Designing a nanobody against a bacterial iron-molybdenum cofactor biosynthesis protein

The target was a bacterial dinitrogenase iron-molybdenum cofactor biosynthesis protein, or possibly one domain of it. The site spanned its N-terminus, neighbouring strands and loops, and the end of a helix near the C-terminus. All structures and binding effects here are computed estimates that only experiments could confirm.

Target sequence: MRIAFTVFDKDKMIIDESFGRAKLFLVYDSGEKKWEEFENVQNFKAPQGAGLQAAQTIINANVDVVISKNIGPKAFNLLRSQNIKIYTTDEKDIKIVLKLFLEGKLEELKDPNQFGMG

Starting nanobody: QVQLVESGGGVVQAGGSLRLSCAASGSNLYESYAAWYRQAPGNVRRLVAAITAFGDETNYEDSVRGRFTISRDNAENTVSLQMNSLKPEDTAIYYCNVKTLGGRNRDGENSWGQGTQVTVSS

The two are predicted to dock like this:
């Protein structure tokens, strides 16, 4: 299972407040027990907003689960169209959040929780 | 649908041992959080031991630490509770709990066994 986190601070492993504007994603591969880093490359001239471009990066990384504090409707709907599950948390430490997910303690986000940010 | 079959309960004298087993069908236990809970007469159901999805990290209630061991057998798709140095206070109905983690093309599911009685006599 490949689990993606939006990253605010890679060195301290802190989750970003927003999905689309994170500078990078960390992906944990639970089968290989390894972390991968993906840059959130944004084309500011594209008609798609930051959230849709970020969601496409996640899709291209073969991700199964996204863990983000907040996500807008466009990004949410695109990820869900690929059957990618989205979980939310109030915890900021990525290592703690991963443990909570593996313990089944995170809540699946059934609807977007951030308007206008994609 | 995840279905759980518990076994290994019974009557044992204090100081004895029992091994509980929970066989799962319809889910891969390696990809699931698994736990044992117990409920003594007149009390609420409480966590005894747990093991994480995709790993071997375990957690135990303080009163059983060092006496009980939770384990997962991925080949047999079972989670077990080895109970050593049993005390009368361990008398309860023991329940298996499995939380299948939801991901791409898979919904999460929280499943419980029907319970198995453990009775520790003095």
């Amino acid at each position: 299972m490949r689990i993606a986190f939006t990253v605010f601070d890679k060195d301290k492993m802190i989750i970003d407040e927003s999905f689309g504007r994170a500078k990078l994603f960390l992906v944990y591969d639970s089968g290989e027990k390894k972390w991968e880093e993906f840059e959130n490359v944004q084309n500011f001239k594209a008609p798609q907003g930051a959230g849709l471009q970020a969601a496409q990066t996640i899709i291209n990384a073969n991700v199964d689960v996204v863990i983000s504090k907040n996500i807008g409707p466009k990004a949410f709907n695109l990820l869900r169209s690929q059957n990618i599950k989205i979980y939310t948390t109030d915890e900021k430490d990525i290592k703690i959040v991963l443990k909570l997910f593996l313990e089944g303690k995170l809540e699946e986000l059934k609807d977007p929780n951030q308007f206008g940010m994609g | 649908q995840v279905q759980l079959v518990e076994s290994g309960g019974g009557v044992v004298q204090a100081g004895g041992s029992l091994r509980l087993s929970c066989a799962a069908s319809g889910s891969n236990l390696y990809e699931s959080y698994a736990a044992w809970y117990r409920q003594a007469p007149g009390n609420v159901r409480r966590l005894v031991a747990a093991i994480t999805a995709f790993g071997d990290e375990t957690n135990y209630e303080d009163s059983v630490r060092g006496r009980f061991t939770i384990s997962r057998d991925n080949a047999e798709n079972t989670v077990s509770l080895q109970m050593n140095s049993l005390k009368p206070e361990d008398t309860a109905i023991y329940y298996c709990n499995v939380k299948t983690l939801g991901g791409r093309n898979r919904d999460g599911e929280n499943s419980w066994g029907q319970g198995t009685q453990v009775t520790v006599s003095s």

Numbering runs sequentially along each chain, without an antibody scheme. Each candidate carried one nanobody mutation and was compared with the baseline, the best design up to that point.

1. G102->N added an amide side chain in CDR3, where the glycine backbone hydrogen-bonded to target Y87. Predicted affinity decreased sharply, and the starting design remained the baseline. No reliable complex could be modelled, perhaps because this close backbone approach left no room for a side chain.

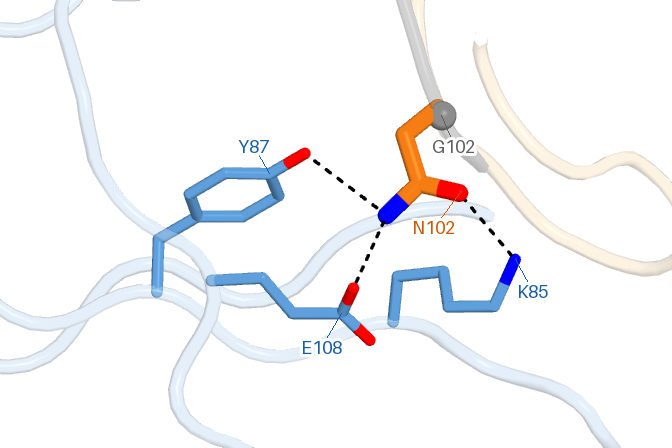
G102->N near target K85 and Y87, with the old side chain gray, the new one orange and target residues blue, as in all close-ups. Dashes in these pictures mark polar contacts in a single prediction; the text follows the consensus of the predictions, so the two can differ.

2. G102->T placed a branched side chain on the same glycine beside target Y87. This candidate was expected to be a much weaker binder and was dropped. Its placement was also uncertain, suggesting that the loop needed glycine's small size or unusual backbone freedom.

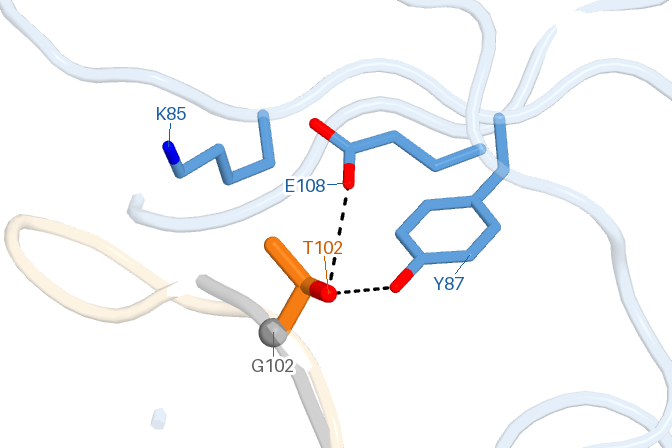
G102->T with target K85, Y87 and E108.

3. F54->I replaced a CDR2 aromatic ring that rested against target M1 and S30. Predicted affinity decreased, so phenylalanine stayed. Isoleucine touched target S30 and L102 but not M1, which nanobody E31 now contacted, and nanobody R104 lost packing against target N62 and I84. A branched chain probably covered this patch less well than a flat ring.

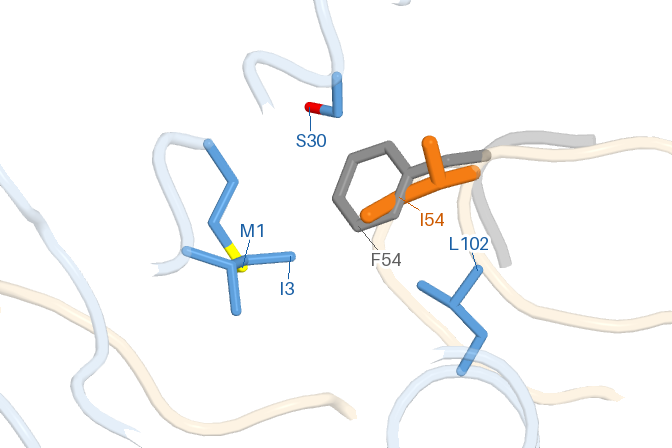
F54->I with target M1, S30 and L102.

4. R104->K altered a CDR3 arginine that formed a salt bridge with target D64, hydrogen-bonded to N62, V63 and D64, and lay against N83 and I84. Predicted affinity was essentially unchanged, and arginine was retained. Lysine kept only the backbone bond to D64 and packing on D64 and N83, so arginine's additional interactions apparently contributed little net benefit.

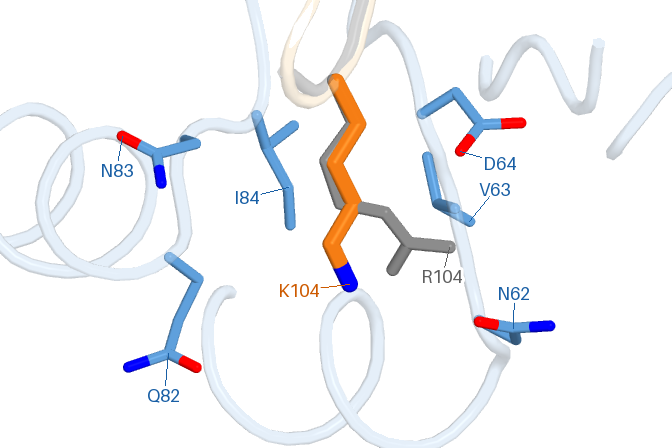
R104->K with target N62, D64, N83 and I84.

5. T52->P changed a CDR2 threonine that only grazed target L102 and E103. Predicted affinity increased, making this candidate the baseline. Proline settled against target L102. Its nonpolar ring suited the leucine and may also have steadied the backbone of nanobody A53, which hydrogen-bonded to that same residue.

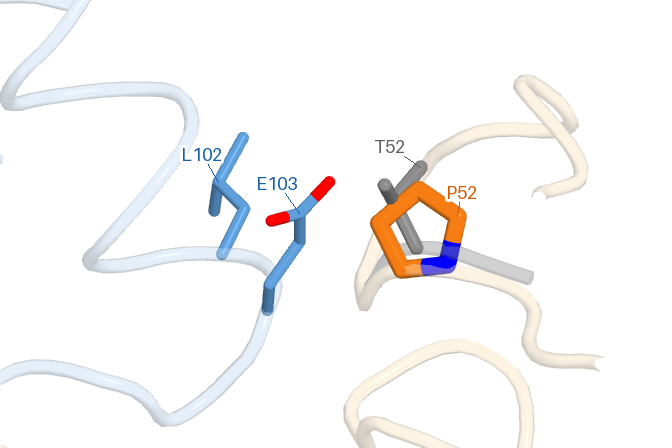
T52->P with target L102 and E103.

6. G103->S gave a small side chain to a CDR3 glycine lying loosely near target M1, D64, V65, N83 and K85. The candidate was expected to be a stronger binder and became the baseline. Serine packed against target M1, and its backbone hydrogen-bonded to K85, although nanobody R104 lost packing on target N62. Serine probably filled a small gap.

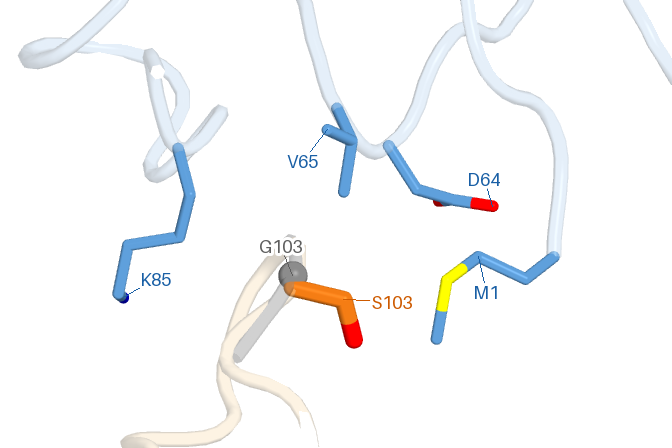
G103->S with target M1, D64, V65 and K85.

7. R104->N shortened and neutralized the residue that paired with target D64 and contacted N62, N83 and I84. A large decrease in predicted affinity followed, and the mutation was discarded. No dependable binding arrangement emerged. Since lysine had been tolerated, length, positive charge or both seemed to matter beside this acidic residue.

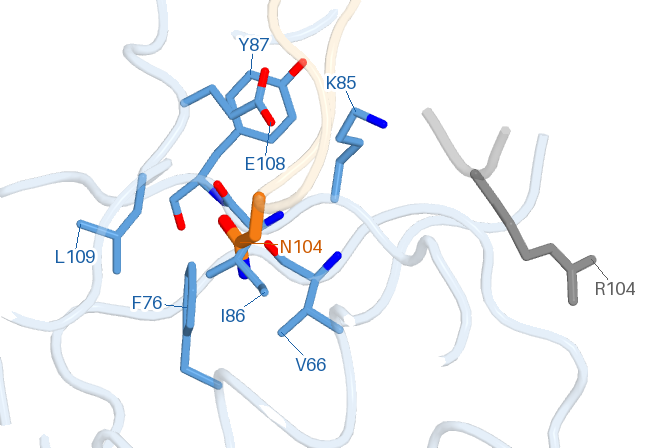
R104->N laid onto the earlier design's pose, with target K85, I86 and Y87.

8. F54->T put a small polar residue in place of the ring, which now touched target M1, S30 and L102 while its backbone bonded to K33. The expected result was a weaker binder, leaving the baseline intact. Threonine only brushed K33 and L102, and nanobody P52 and A53 lost their hold on target L102. A new salt bridge from nanobody D56 to target K33 did not compensate, suggesting that the ring helped seat CDR2.

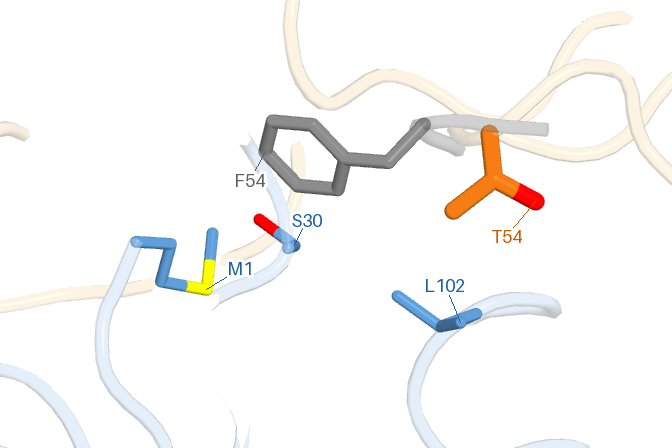
F54->T with target M1, S30 and L102.

9. L101->F enlarged a CDR3 leucine nestled against target F101 and L102. Predicted affinity decreased steeply, and leucine was kept. The complex could not be modelled with confidence. Although phenylalanine is also hydrophobic, its rigid ring may not have fitted the space.

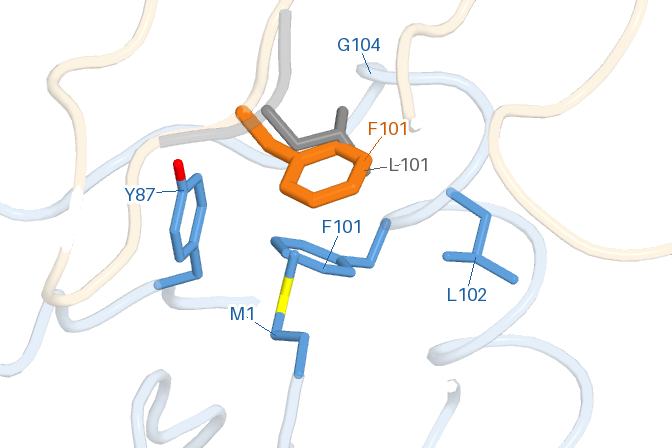
L101->F with target Y87, F101 and L102.

10. A53->L extended a CDR2 alanine that touched target L102 and shared a backbone hydrogen bond with it. This was expected to be a far weaker binder and went no further. With no trustworthy pose to inspect, a plausible explanation was that leucine crowded a spot where the backbones needed to meet.

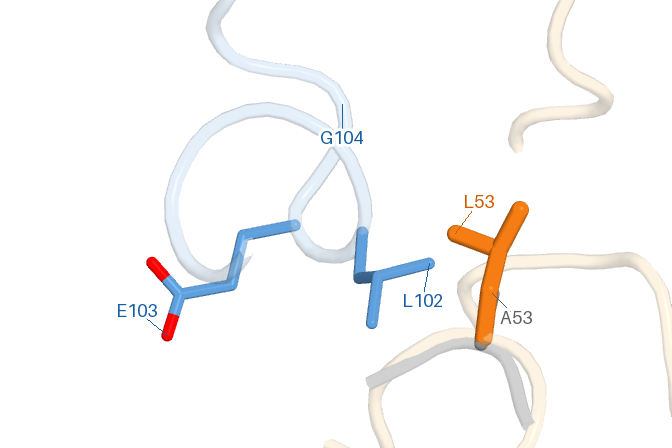
A53->L with target L102, E103 and G104.

11. S103->T added a methyl group to the serine that contacted target M1 and bonded through its backbone to K85. Predicted affinity decreased greatly, so serine remained. Threonine still touched M1 but lost the K85 bond. Nanobody R104 and N105 also lost their backbone pairing with target D64 and N83, as though the extra branch had displaced the loop.

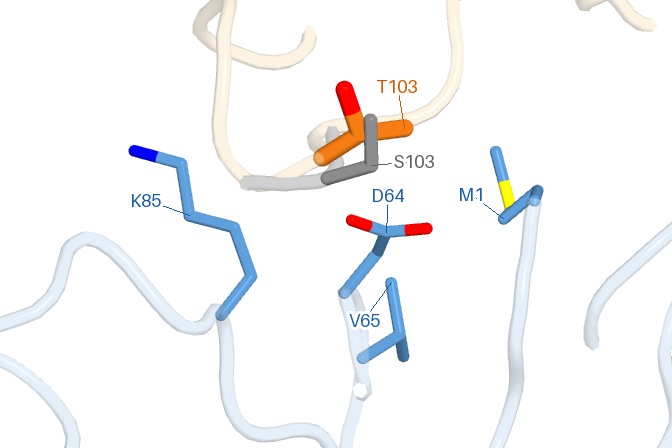
S103->T with target M1, D64, V65 and K85.

12. F54->D introduced a negative charge where the ring met target M1, S30 and L102, near K33. The candidate was expected to be a weaker binder and was set aside. Aspartate hydrogen-bonded to target Y28 and kept the K33 and L102 contacts, but left M1 and S30, while nanobody N105 detached from target N83. New polar bonding apparently could not replace the ring's coverage.

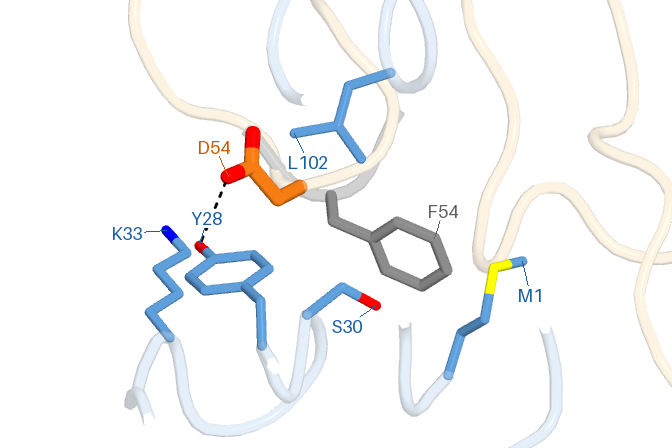
F54->D with target M1, Y28, S30, K33 and L102.

13. F54->N substituted a neutral amide for the same ring against target M1, S30 and L102. Predicted affinity showed a large decrease, and the baseline stood. Asparagine made only faint contact with target K33, and nanobody N105 lost backbone bonding and packing with target N83, though nanobody D56 gained a salt bridge to target K33. Missing hydrophobic surface again seemed the likely cost.

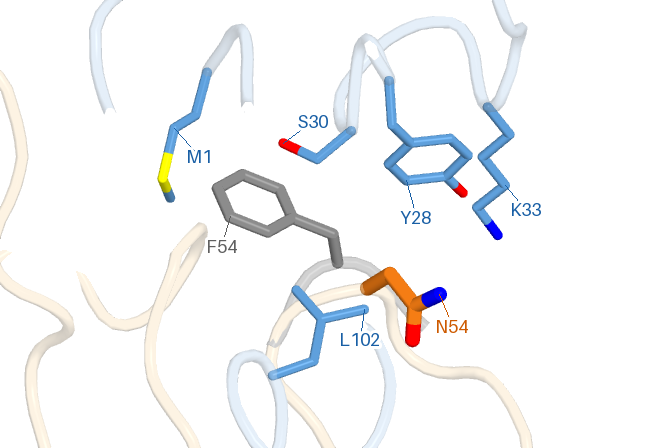
F54->N with target M1, Y28, S30, K33 and L102.

14. P52->R exchanged the proline resting on target L102 for a long, charged residue. A much weaker binder was expected, so proline was retained. Arginine scarcely reached target Y28 and L102, and nanobody S103 lost its bond to target K85. This position probably preferred compact, nonpolar packing.

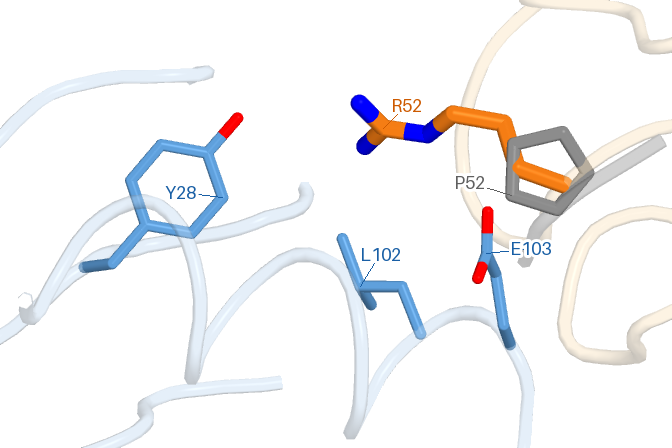
P52->R with target Y28, L102 and E103.

15. Y33->R placed a positive charge in CDR1, where tyrosine leaned against target E103. Predicted affinity decreased, and the mutation was not adopted. Arginine kept that contact and hydrogen-bonded to the E103 backbone, but formed no salt bridge. Nanobody K99 also gained a bond to the target G104 backbone, so the contacts did not explain the decrease.

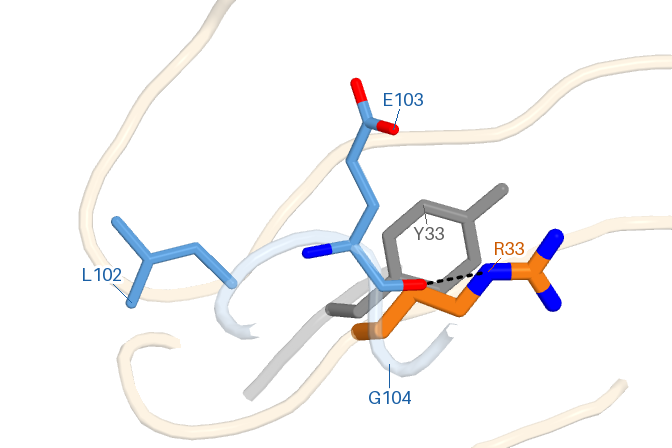
Y33->R with target L102, E103 and G104.

16. Y33->V shrank the same tyrosine beside target E103. This candidate was expected to be a stronger binder and took over as the baseline. Valine still touched E103, nanobody P52 now reached it too, and nanobody R104 regained packing on target N62, while nanobody A53 lost packing on target L102. A residue shorter than tyrosine or arginine may have let the helix end sit closer.

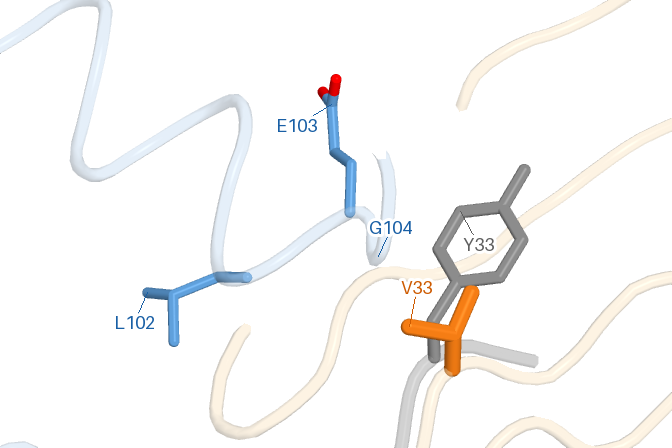
Y33->V with target L102, E103 and G104.

17. P52->Q replaced the proline, now against both target L102 and E103, with a flexible polar residue. Predicted affinity decreased, and proline stayed. Glutamine held only L102, and the salt bridge between nanobody E57 and target K99 disappeared. Proline's rigidity may have helped align CDR2 along the helix.

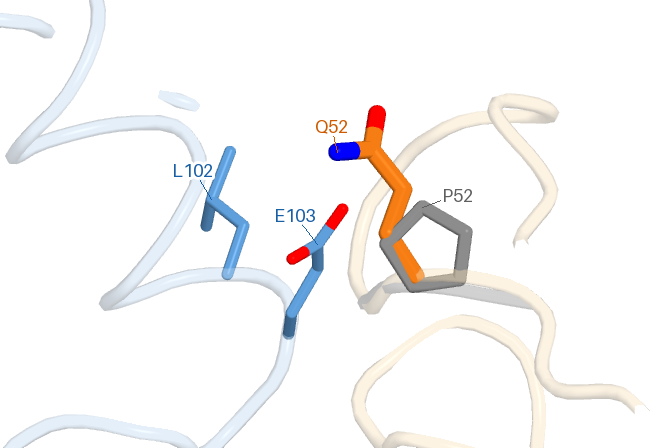
P52->Q with target L102 and E103.

18. N110->D added a negative charge at a CDR3 position with no consistent target contact. Predicted affinity hardly moved, and the baseline was kept. Aspartate likewise stayed clear of the target, which probably explained the lack of effect.

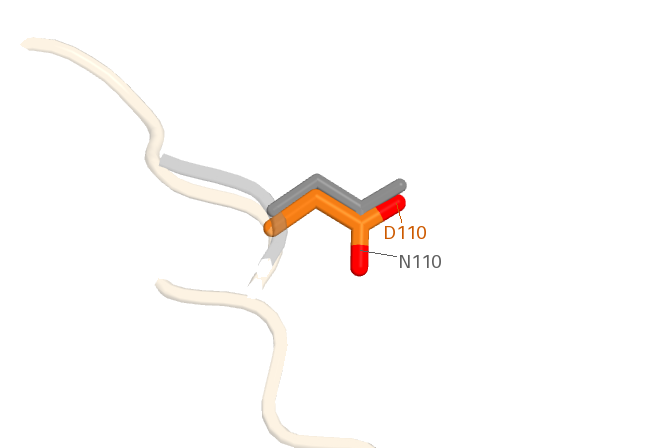
N110->D, with no target residue close enough to draw.

The best design combined T52->P, G103->S and Y33->V. It was expected to be a much stronger binder than the starting nanobody, and its interface was modelled with confidence.

Final nanobody: QVQLVESGGGVVQAGGSLRLSCAASGSNLYESVAAWYRQAPGNVRRLVAAIPAFGDETNYEDSVRGRFTISRDNAENTVSLQMNSLKPEDTAIYYCNVKTLGSRNRDGENSWGQGTQVTVSS

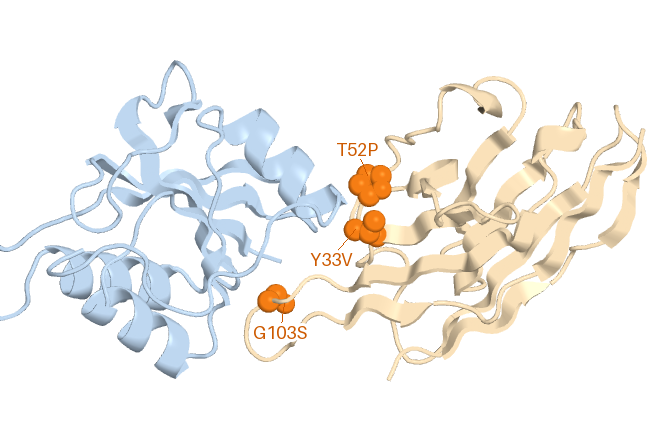
The final complex, with the target pale blue, the nanobody pale orange and side chains that differ from the start shown as orange spheres.

Around target F101, L102 and E103, the predictions favored closely fitted nonpolar nanobody residues: valine at 33, proline at 52, alanine at 53 and leucine at 101. Against target M1 and S30, they favored phenylalanine at nanobody position 54 over every smaller replacement tried.

Along target Y87, K85 and D64, they favored a CDR3 able to make backbone hydrogen bonds, with glycine at 102, serine at 103 and a long, positive residue at 104. Nanobody E57, K99, N105 and D107 contacted target K99, G104, N83 and K85, respectively, but their contributions went untested.

The predictions argued against extra bulk at nanobody positions 53, 101 and 102, branching at 103, a short neutral amide at 104, long polar residues at 33 or 52, and giving up the ring at 54. Overall, they favored snug shape and preserved backbone bonds over added size or charge.